# Designing a nanobody against a helical face of TnpV

A phenylalanine juts from a helix of the Ruminococcus protein TnpV, our target. Together with a nearby methionine and leucine, it forms a hydrophobic strip bordered by an arginine.

Target sequence: MSESREKALLATYGEWGTRYRRYLIDHDKEKYYTLLSAGEFFNYITEINMKAEHLYDKTVRDLEAKKQITTELKKSDPNLWQNKMNAIEKQAEEFVLRMMILSEK

Starting nanobody sequence: QVKLEESGGGLVQAGGSLRLSCAASGRWFSLDLMGWFRQTPGKERELVAAIDEIFNITHYADSVKGRFTISRDNAKSTVYLQMNSLKPEDTAVYYCAALDDNGVIIYWGPGTQVTVSS

This is the structural model for those sequences.
């Protein structure tokens, strides 16, 4: 996929919506084409993207609290803080991807 | 092939408690992400709670946070939903669901009715 096409998809559907579009193309083509032919695809995917963004933000905040990643830590040991944040952001991303699949069936 | 079966639903007074169970059976399958959904008449099915074994994450809908607890017993291949301080608004059919370890296939149970009387 060209960089130009990928940028257009991200601008149209958002990061999560673009990934869910790929999931439908790969694993549920009937639903993909049904939504396209009905003119409903844009609204459906952008709603999923908005829900995923909210879930991601909430998950990161919950993991920060659970693992005690605080502004105090950021001030006292910014490298450790960044490493911990990178880890929970990766975990949150993987959780949200799987939740998008689970929630939309 | 995986089969999910819910139990523990029923009629309960407002303020009461119920514990739902979802037993998974079958071989060749590891259930890393499982959840509880509910559906009321005339509304779309909504997520209630989820438990992710890979990252040890639990997640709750805002409407049930603090009242419901999801947990998992891997030795029994069972996921639980402890529902406390029940409200009439919690009345719904509750469904157990699981995502396979490849992230492709979703398994659903047949559902169990929970009715909370005022």
């Amino acid at each position: 996929m060209s960089e130009s096409r990928e940028k257009a998809l991200l601008a149209t559907y958002g990061e999560w919506g673009t990934r869910y579009r790929r999931y439908l193309i790969d694993h549920d083509k009937e639903k993909y084409y049904t939504l396209l032919s009905a003119g409903e695809f844009f609204n459906y995917i952008t709603e999923i993207n908005m829900k995923a963004e909210h879930l991601y933000d909430k998950t990161v905040r919950d993991l920060e609290a659970k693992k005690q990643i605080t502004t105090e830590l950021k001030k006292s040991d910014p490298n450790l803080w960044q490493n911990k944040m990178n880890a929970i952001e990766k975990q949150a991303e993987e959780f949200v991807l799987r939740m998008m699949i689970l929630s939309e069936k | 092939q995986v089969k999910l079966e819910e139990s523990g639903g029923g009629l309960v007074q407002a303020g009461g408690s119920l514990r739902l169970s979802c037993a998974a059976s079958g071989r060749w399958f590891s259930l890393d992400l499982m959840g509880w959904f509910r559906q009321t008449p005339g509304k779309e099915r909504e997520l209630v709670a989820a438990i992710d074994e890979i990252f040890n994450i639990t997640h709750y809908a805002d409407s049930v946070k603090g009242r419901f607890t999801i947990s998992r017993d891997n030795a029994k291949s069972t996921v639980y939903l402890q529902m406390n301080s029940l409200k009439p608004e919690d009345t719904a059919v509750y469904y157990c669901a699981a995502l396979d370890d490849n992230g492709v296939i979703i398994y659903w149970g047949p559902g169990t009715q929970v009715t909370v009387s005022s």

The strip consists of target F95, M99 and L102, and the arginine is R98. All three of the nanobody's binding loops (CDRs) meet this face, as does part of its framework. Numbering is sequential along each chain and follows no antibody scheme.

All structures and binding outcomes here are computed predictions, not measurements. Each trial mutates the incumbent, the best binder so far, and is judged against it.

## 1. F55Y

The CDR2 mutation F55Y strengthens predicted binding. Phenylalanine rests against target Q91 and E94; tyrosine keeps both contacts and adds a hydrogen bond to E94. Its hydroxyl plausibly suits this polar edge of the site. The variant becomes the incumbent.

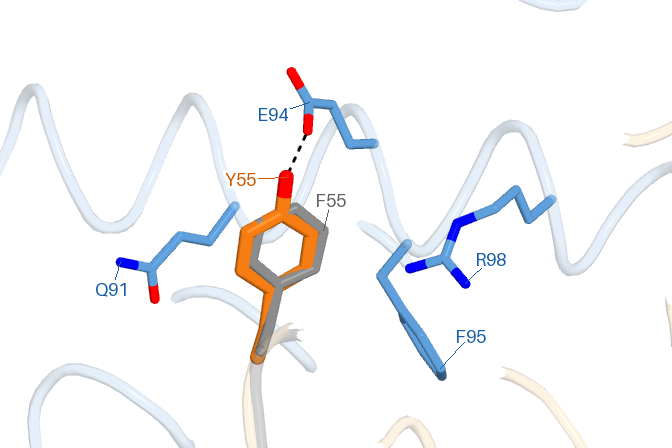
F55Y beside target Q91, E94, F95 and R98, with the old side chain gray, the new one orange and target residues blue. Dashes in these pictures mark polar contacts in a single prediction; only those that persist from model to model count as bonds in the text.

## 2. L33V and D101A

Introduced into the incumbent, L33V and D101A produce a loss in predicted binding. In CDR1, L33 touches target F95, R98, M99 and L102, whereas the shorter valine reaches only R98. CDR3 position 101 has no stable contact either way. The salt bridge to target R98 passes from binder D52 to D32, and binder N56 loses its backbone hydrogen bond to target K66. Lost packing is a plausible cause, though this pair cannot isolate it.

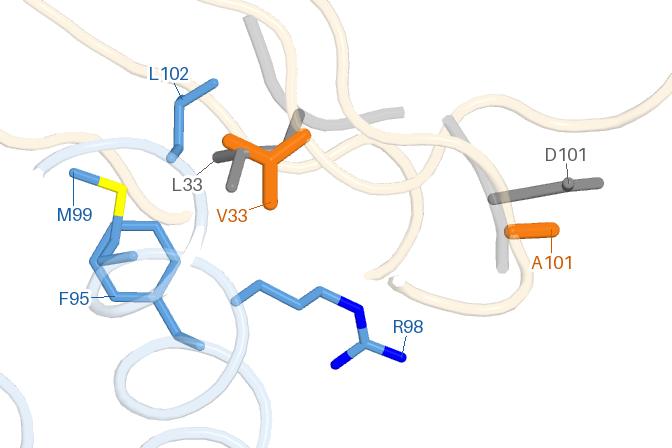
L33V and D101A, with target F95, R98, M99 and L102.

## 3. L33W

After L33W, the binder is expected to bind far more loosely. The variant has no reliable placement on the target, so its contacts are unknown. Tryptophan may be too bulky for the space leucine fills against the strip.

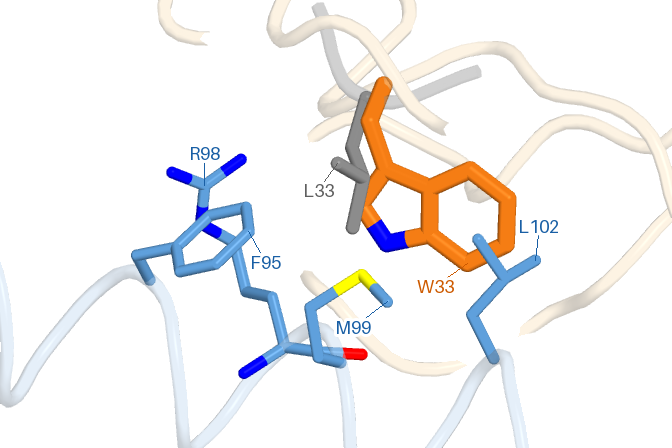
L33W laid onto the incumbent's pose, beside target F95, R98, M99 and L102.

## 4. L33V

L33V alone greatly weakens predicted binding. Valine again gives up target F95, M99 and L102, and a new salt bridge from binder D32 to target R98 does not compensate. Hydrophobicity seems insufficient here without leucine's reach.

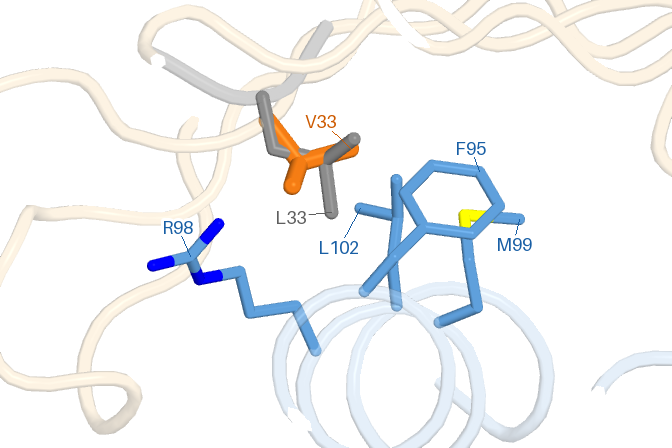
L33V beside target F95, R98, M99 and L102.

## 5. D101A and V104L

In the modelled complex, the variant with D101A and V104L binds about as favorably as the incumbent. Within CDR3, position 101 still lacks a steady partner, and leucine leans on target H27 as valine does. Binder G103 gains a backbone hydrogen bond to target Y23, without evident benefit. The incumbent stays.

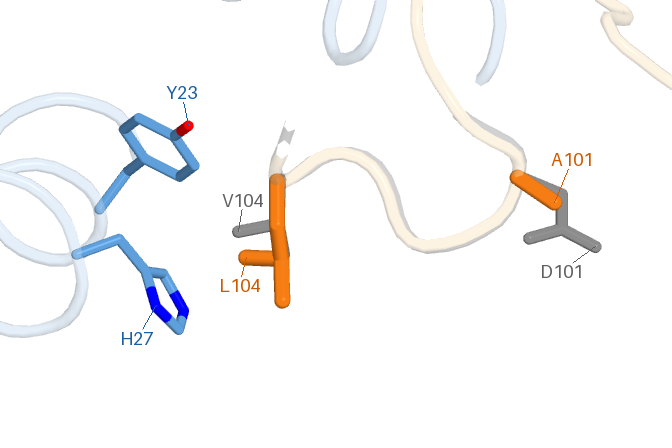
V104L and D101A, with target Y23 and H27.

## 6. Y55S, N56G and V104L

Y55S, N56G and V104L: a much worse predicted binder. In CDR2, serine retains target Q91 but loses both packing and hydrogen bonding with E94, while glycine forfeits the backbone hydrogen bond to target K66. Position 104 still meets target H27. The CDR2 losses are the likelier cause, though their shares cannot be separated.

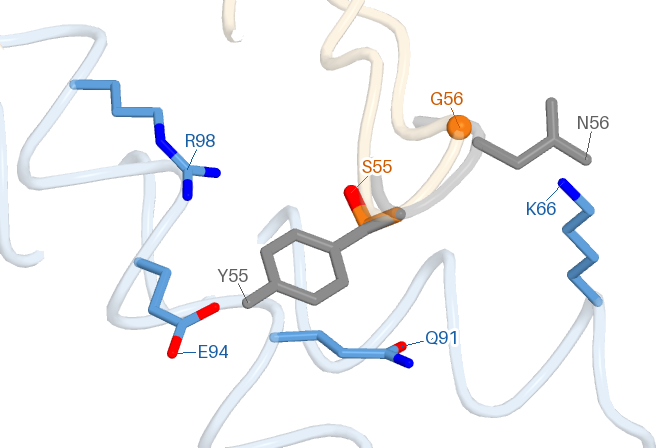
Y55S and N56G beside target K66, Q91, E94 and R98.

## 7. L33E, I57P and A97T

Spanning all three loops, L33E, I57P and A97T sharply weaken predicted binding. In the incumbent, L33 covers the strip, I57 lies against target T59, L63 and F95, and A97 grazes target L102. No dependable structure emerges for the variant complex. Burying a charge or constraining CDR2 with proline could each be costly.

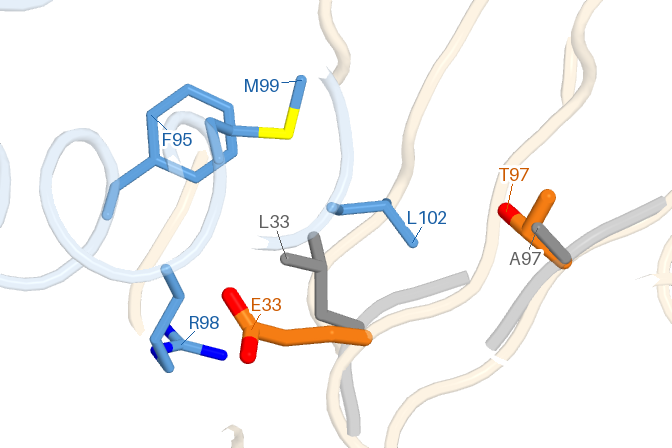
L33E and A97T laid onto the incumbent's pose, with target F95, R98, M99 and L102.

## 8. L33Y

Introduced into the incumbent, L33Y produces a large loss in computed binding. Leucine's fit against the strip gives way to an uncertain pose. Like tryptophan, tyrosine probably demands more room than this position offers.

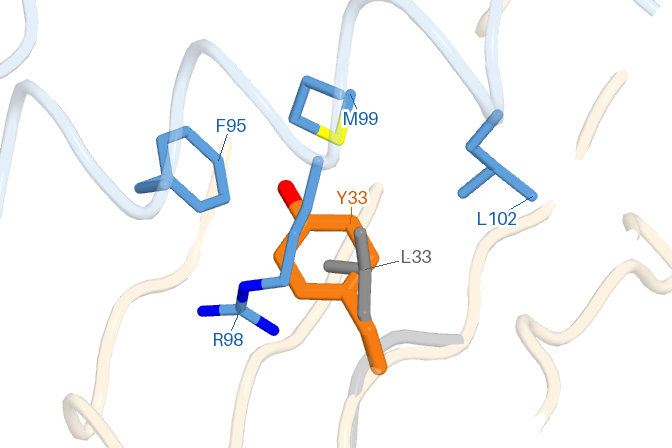
L33Y laid onto the incumbent's pose, beside target F95, R98, M99 and L102.

## 9. A50G, I57V and I106T

After A50G, I57V and I106T, the binder is expected to bind much more loosely. Beforehand, CDR2 residue A50 touches target M99, I57 meets target T59, L63 and F95, and CDR3 residue I106 meets target L102 and K105. The variant cannot be placed reliably. Each mutation removes nonpolar surface, which may thin the interface in several places at once.

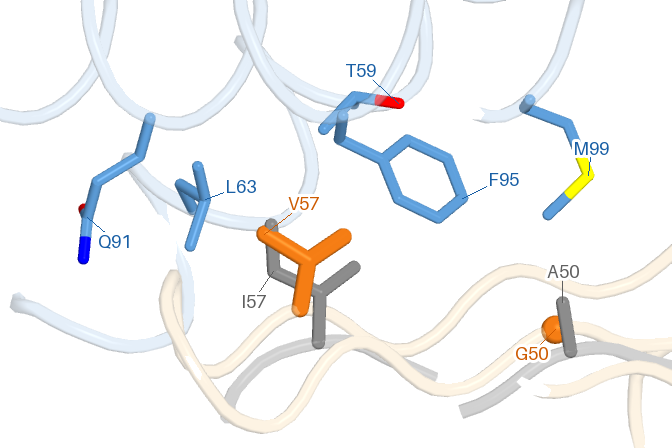
I57V and A50G, with target T59, L63, F95 and M99.

## 10. I106L

I106L greatly weakens predicted binding. Both isomers contact target L102 and K105 from CDR3, so the contacts do not explain the result. Isoleucine's branch near the backbone may matter for local shape, but that is conjecture.

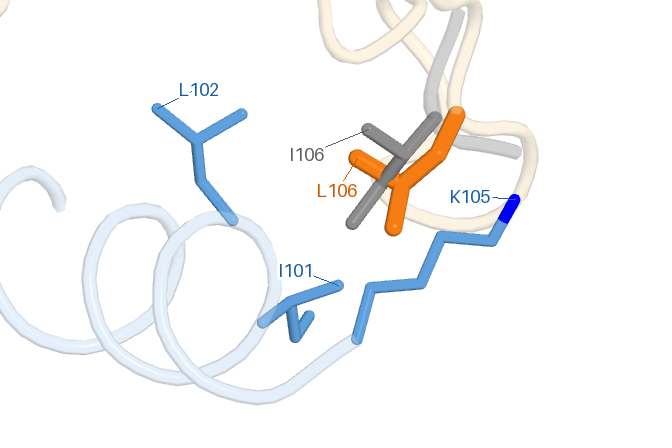
I106L beside target I101, L102 and K105.

## 11. D32S, G103N and V104L

In the modelled complex, the variant with D32S, G103N and V104L binds more favorably than the incumbent. CDR1 position 32 still only grazes target R98. In CDR3, position 103 loses its faint contacts, position 104 shifts from target H27 to I101, and D101 gains a salt bridge to target R98. Meanwhile, binder L33 loses target F95, and binder Y55 its hydrogen bond.

Removing the aspartate at 32 may free the arginine to pair with D101, but no single mutation can take the credit. All three carry forward.

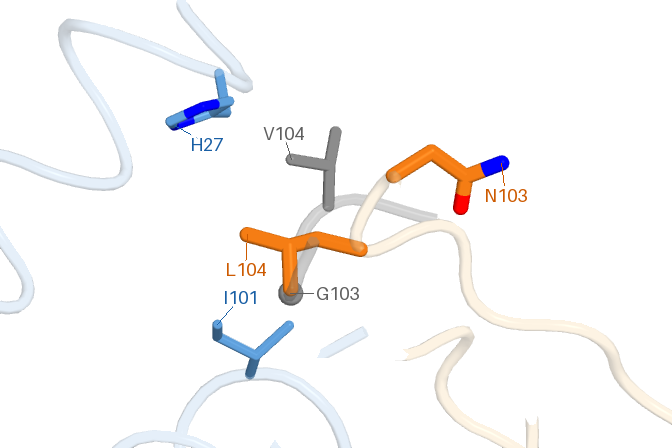
V104L and G103N beside target H27 and I101.

## 12. L33V

L33V in the new incumbent: a worse predicted binder. Leucine touches target R98, M99 and L102, while valine keeps only L102. Added packing by binder S32 and I57 does not make up the difference, again suggesting that valine is too short.

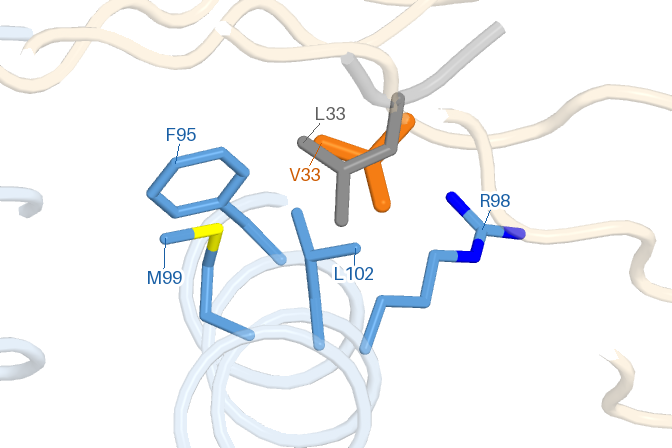
L33V with target F95, R98, M99 and L102.

## 13. L33W and H59G

The loop mutations L33W and H59G severely weaken predicted binding. No trustworthy pose remains. Glycine removes the CDR2 side chain that lies against target L55, K58 and F95, but its own cost is unclear, since tryptophan at 33 is already damaging alone in trial 3.

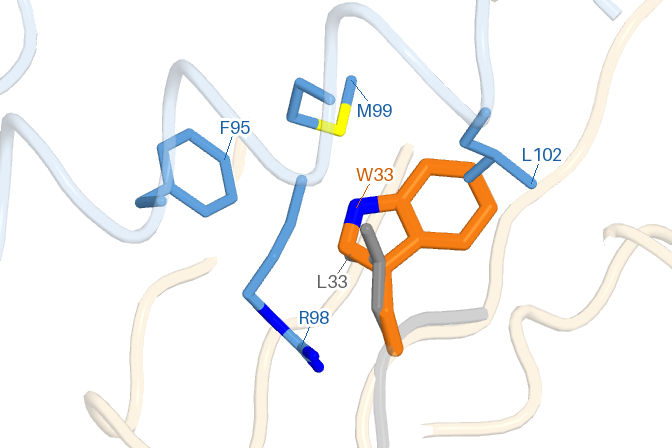
L33W laid onto the incumbent's pose, with target F95, R98, M99 and L102.

## 14. I54L, I57R and L99I

Introduced into the incumbent, I54L, I57R and L99I produce a large loss in predicted binding. Before mutation, I54 in CDR2 brushes target R98, L99 in CDR3 rests against it, and I57 contacts target L63 and F95. The variant's pose is unresolved. A long, charged arginine in that nonpolar spot is a reasonable suspect, though it is not tested alone.

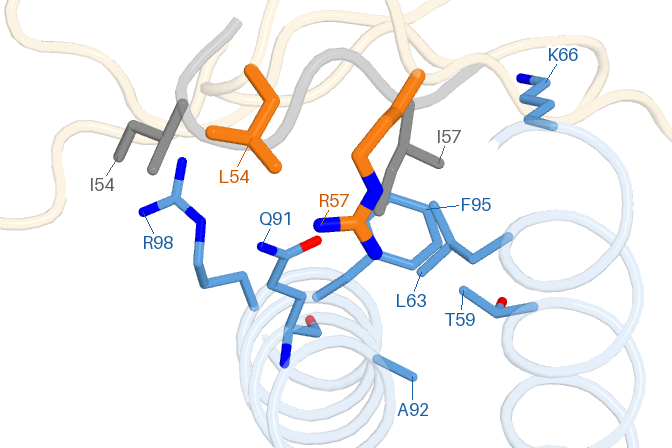
I57R and I54L laid onto the incumbent's pose, near target L63, F95 and R98.

## 15. M34V

After M34V, the binder is expected to bind about as before. Neither side chain at this CDR1 position makes lasting contact with the target, which fits the neutral result. The incumbent stays.

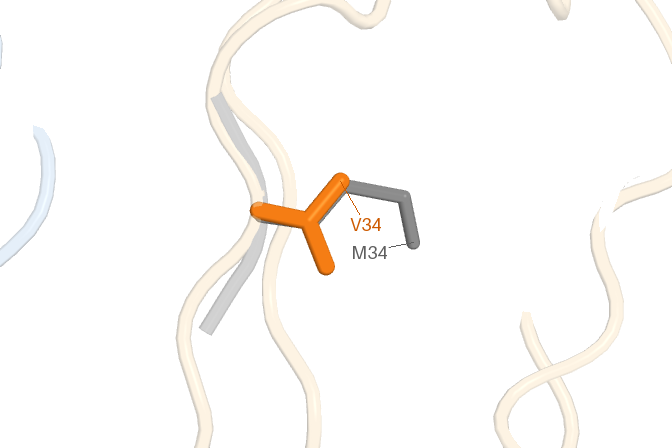
M34V, with no target residue near enough to draw.

## 16. M34V and E53L

M34V with E53L improves predicted binding. V34 now grazes target L102, while CDR2 position 53 has no steady contact before or after. Elsewhere, binder L33 regains target F95, Y55 recovers its hydrogen bond to target E94, and S32 settles against target R98. Framework L47 loses target M99, and binder K65 no longer sits near the like charge of target K58.

Because M34V alone is neutral, the gain points to E53L, by itself or with V34, perhaps through a change in how the loops sit. Both mutations are kept.

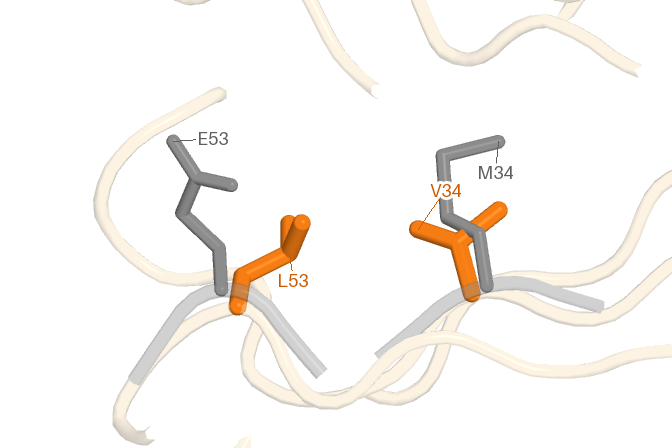
M34V and E53L, with no target residue near enough to draw.

## What this target asks of a binder

The best design carries D32S, M34V, E53L, F55Y, G103N and V104L. Its interface is modelled with confidence, and its predicted binding is far better than the starting nanobody's.

Final sequence: QVKLEESGGGLVQAGGSLRLSCAASGRWFSLSLVGWFRQTPGKERELVAAIDLIYNITHYADSVKGRFTISRDNAKSTVYLQMNSLKPEDTAVYYCAALDDNNLIIYWGPGTQVTVSS

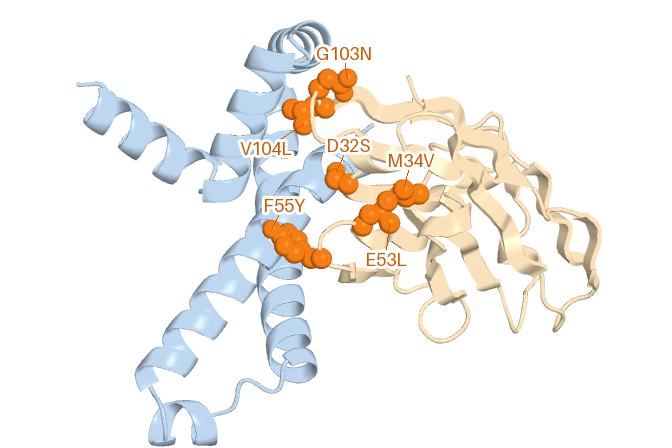
The final complex, with the target pale blue, the binder pale orange and side chains changed from the start as orange spheres.

The predictions favor closely fitted nonpolar side chains over target F95, M99 and L102. The clearest case is leucine at binder position 33, where valine appears too short and aromatic rings too large. Position 106 prefers isoleucine even to leucine. Binder A50, I57 and H59 extend the packing, although the evidence for keeping them comes only from combined mutations. Framework F37 and W108 also contact the target but are untested.

At the polar border, the predictions favor tyrosine at 55, which can both pack against target E94 and hydrogen-bond to it. The best design also pairs binder D52 and D101 with target R98, and sets L104 against target Y23, H27 and I101. Acidic residues seem useful only when well placed, since those at 32 and 53 are removed in improved variants.

The changes to avoid are resizing L33, swapping I106 for leucine and, more tentatively, putting charge at 33 or 57 or trimming the CDR2 side chains that touch the target.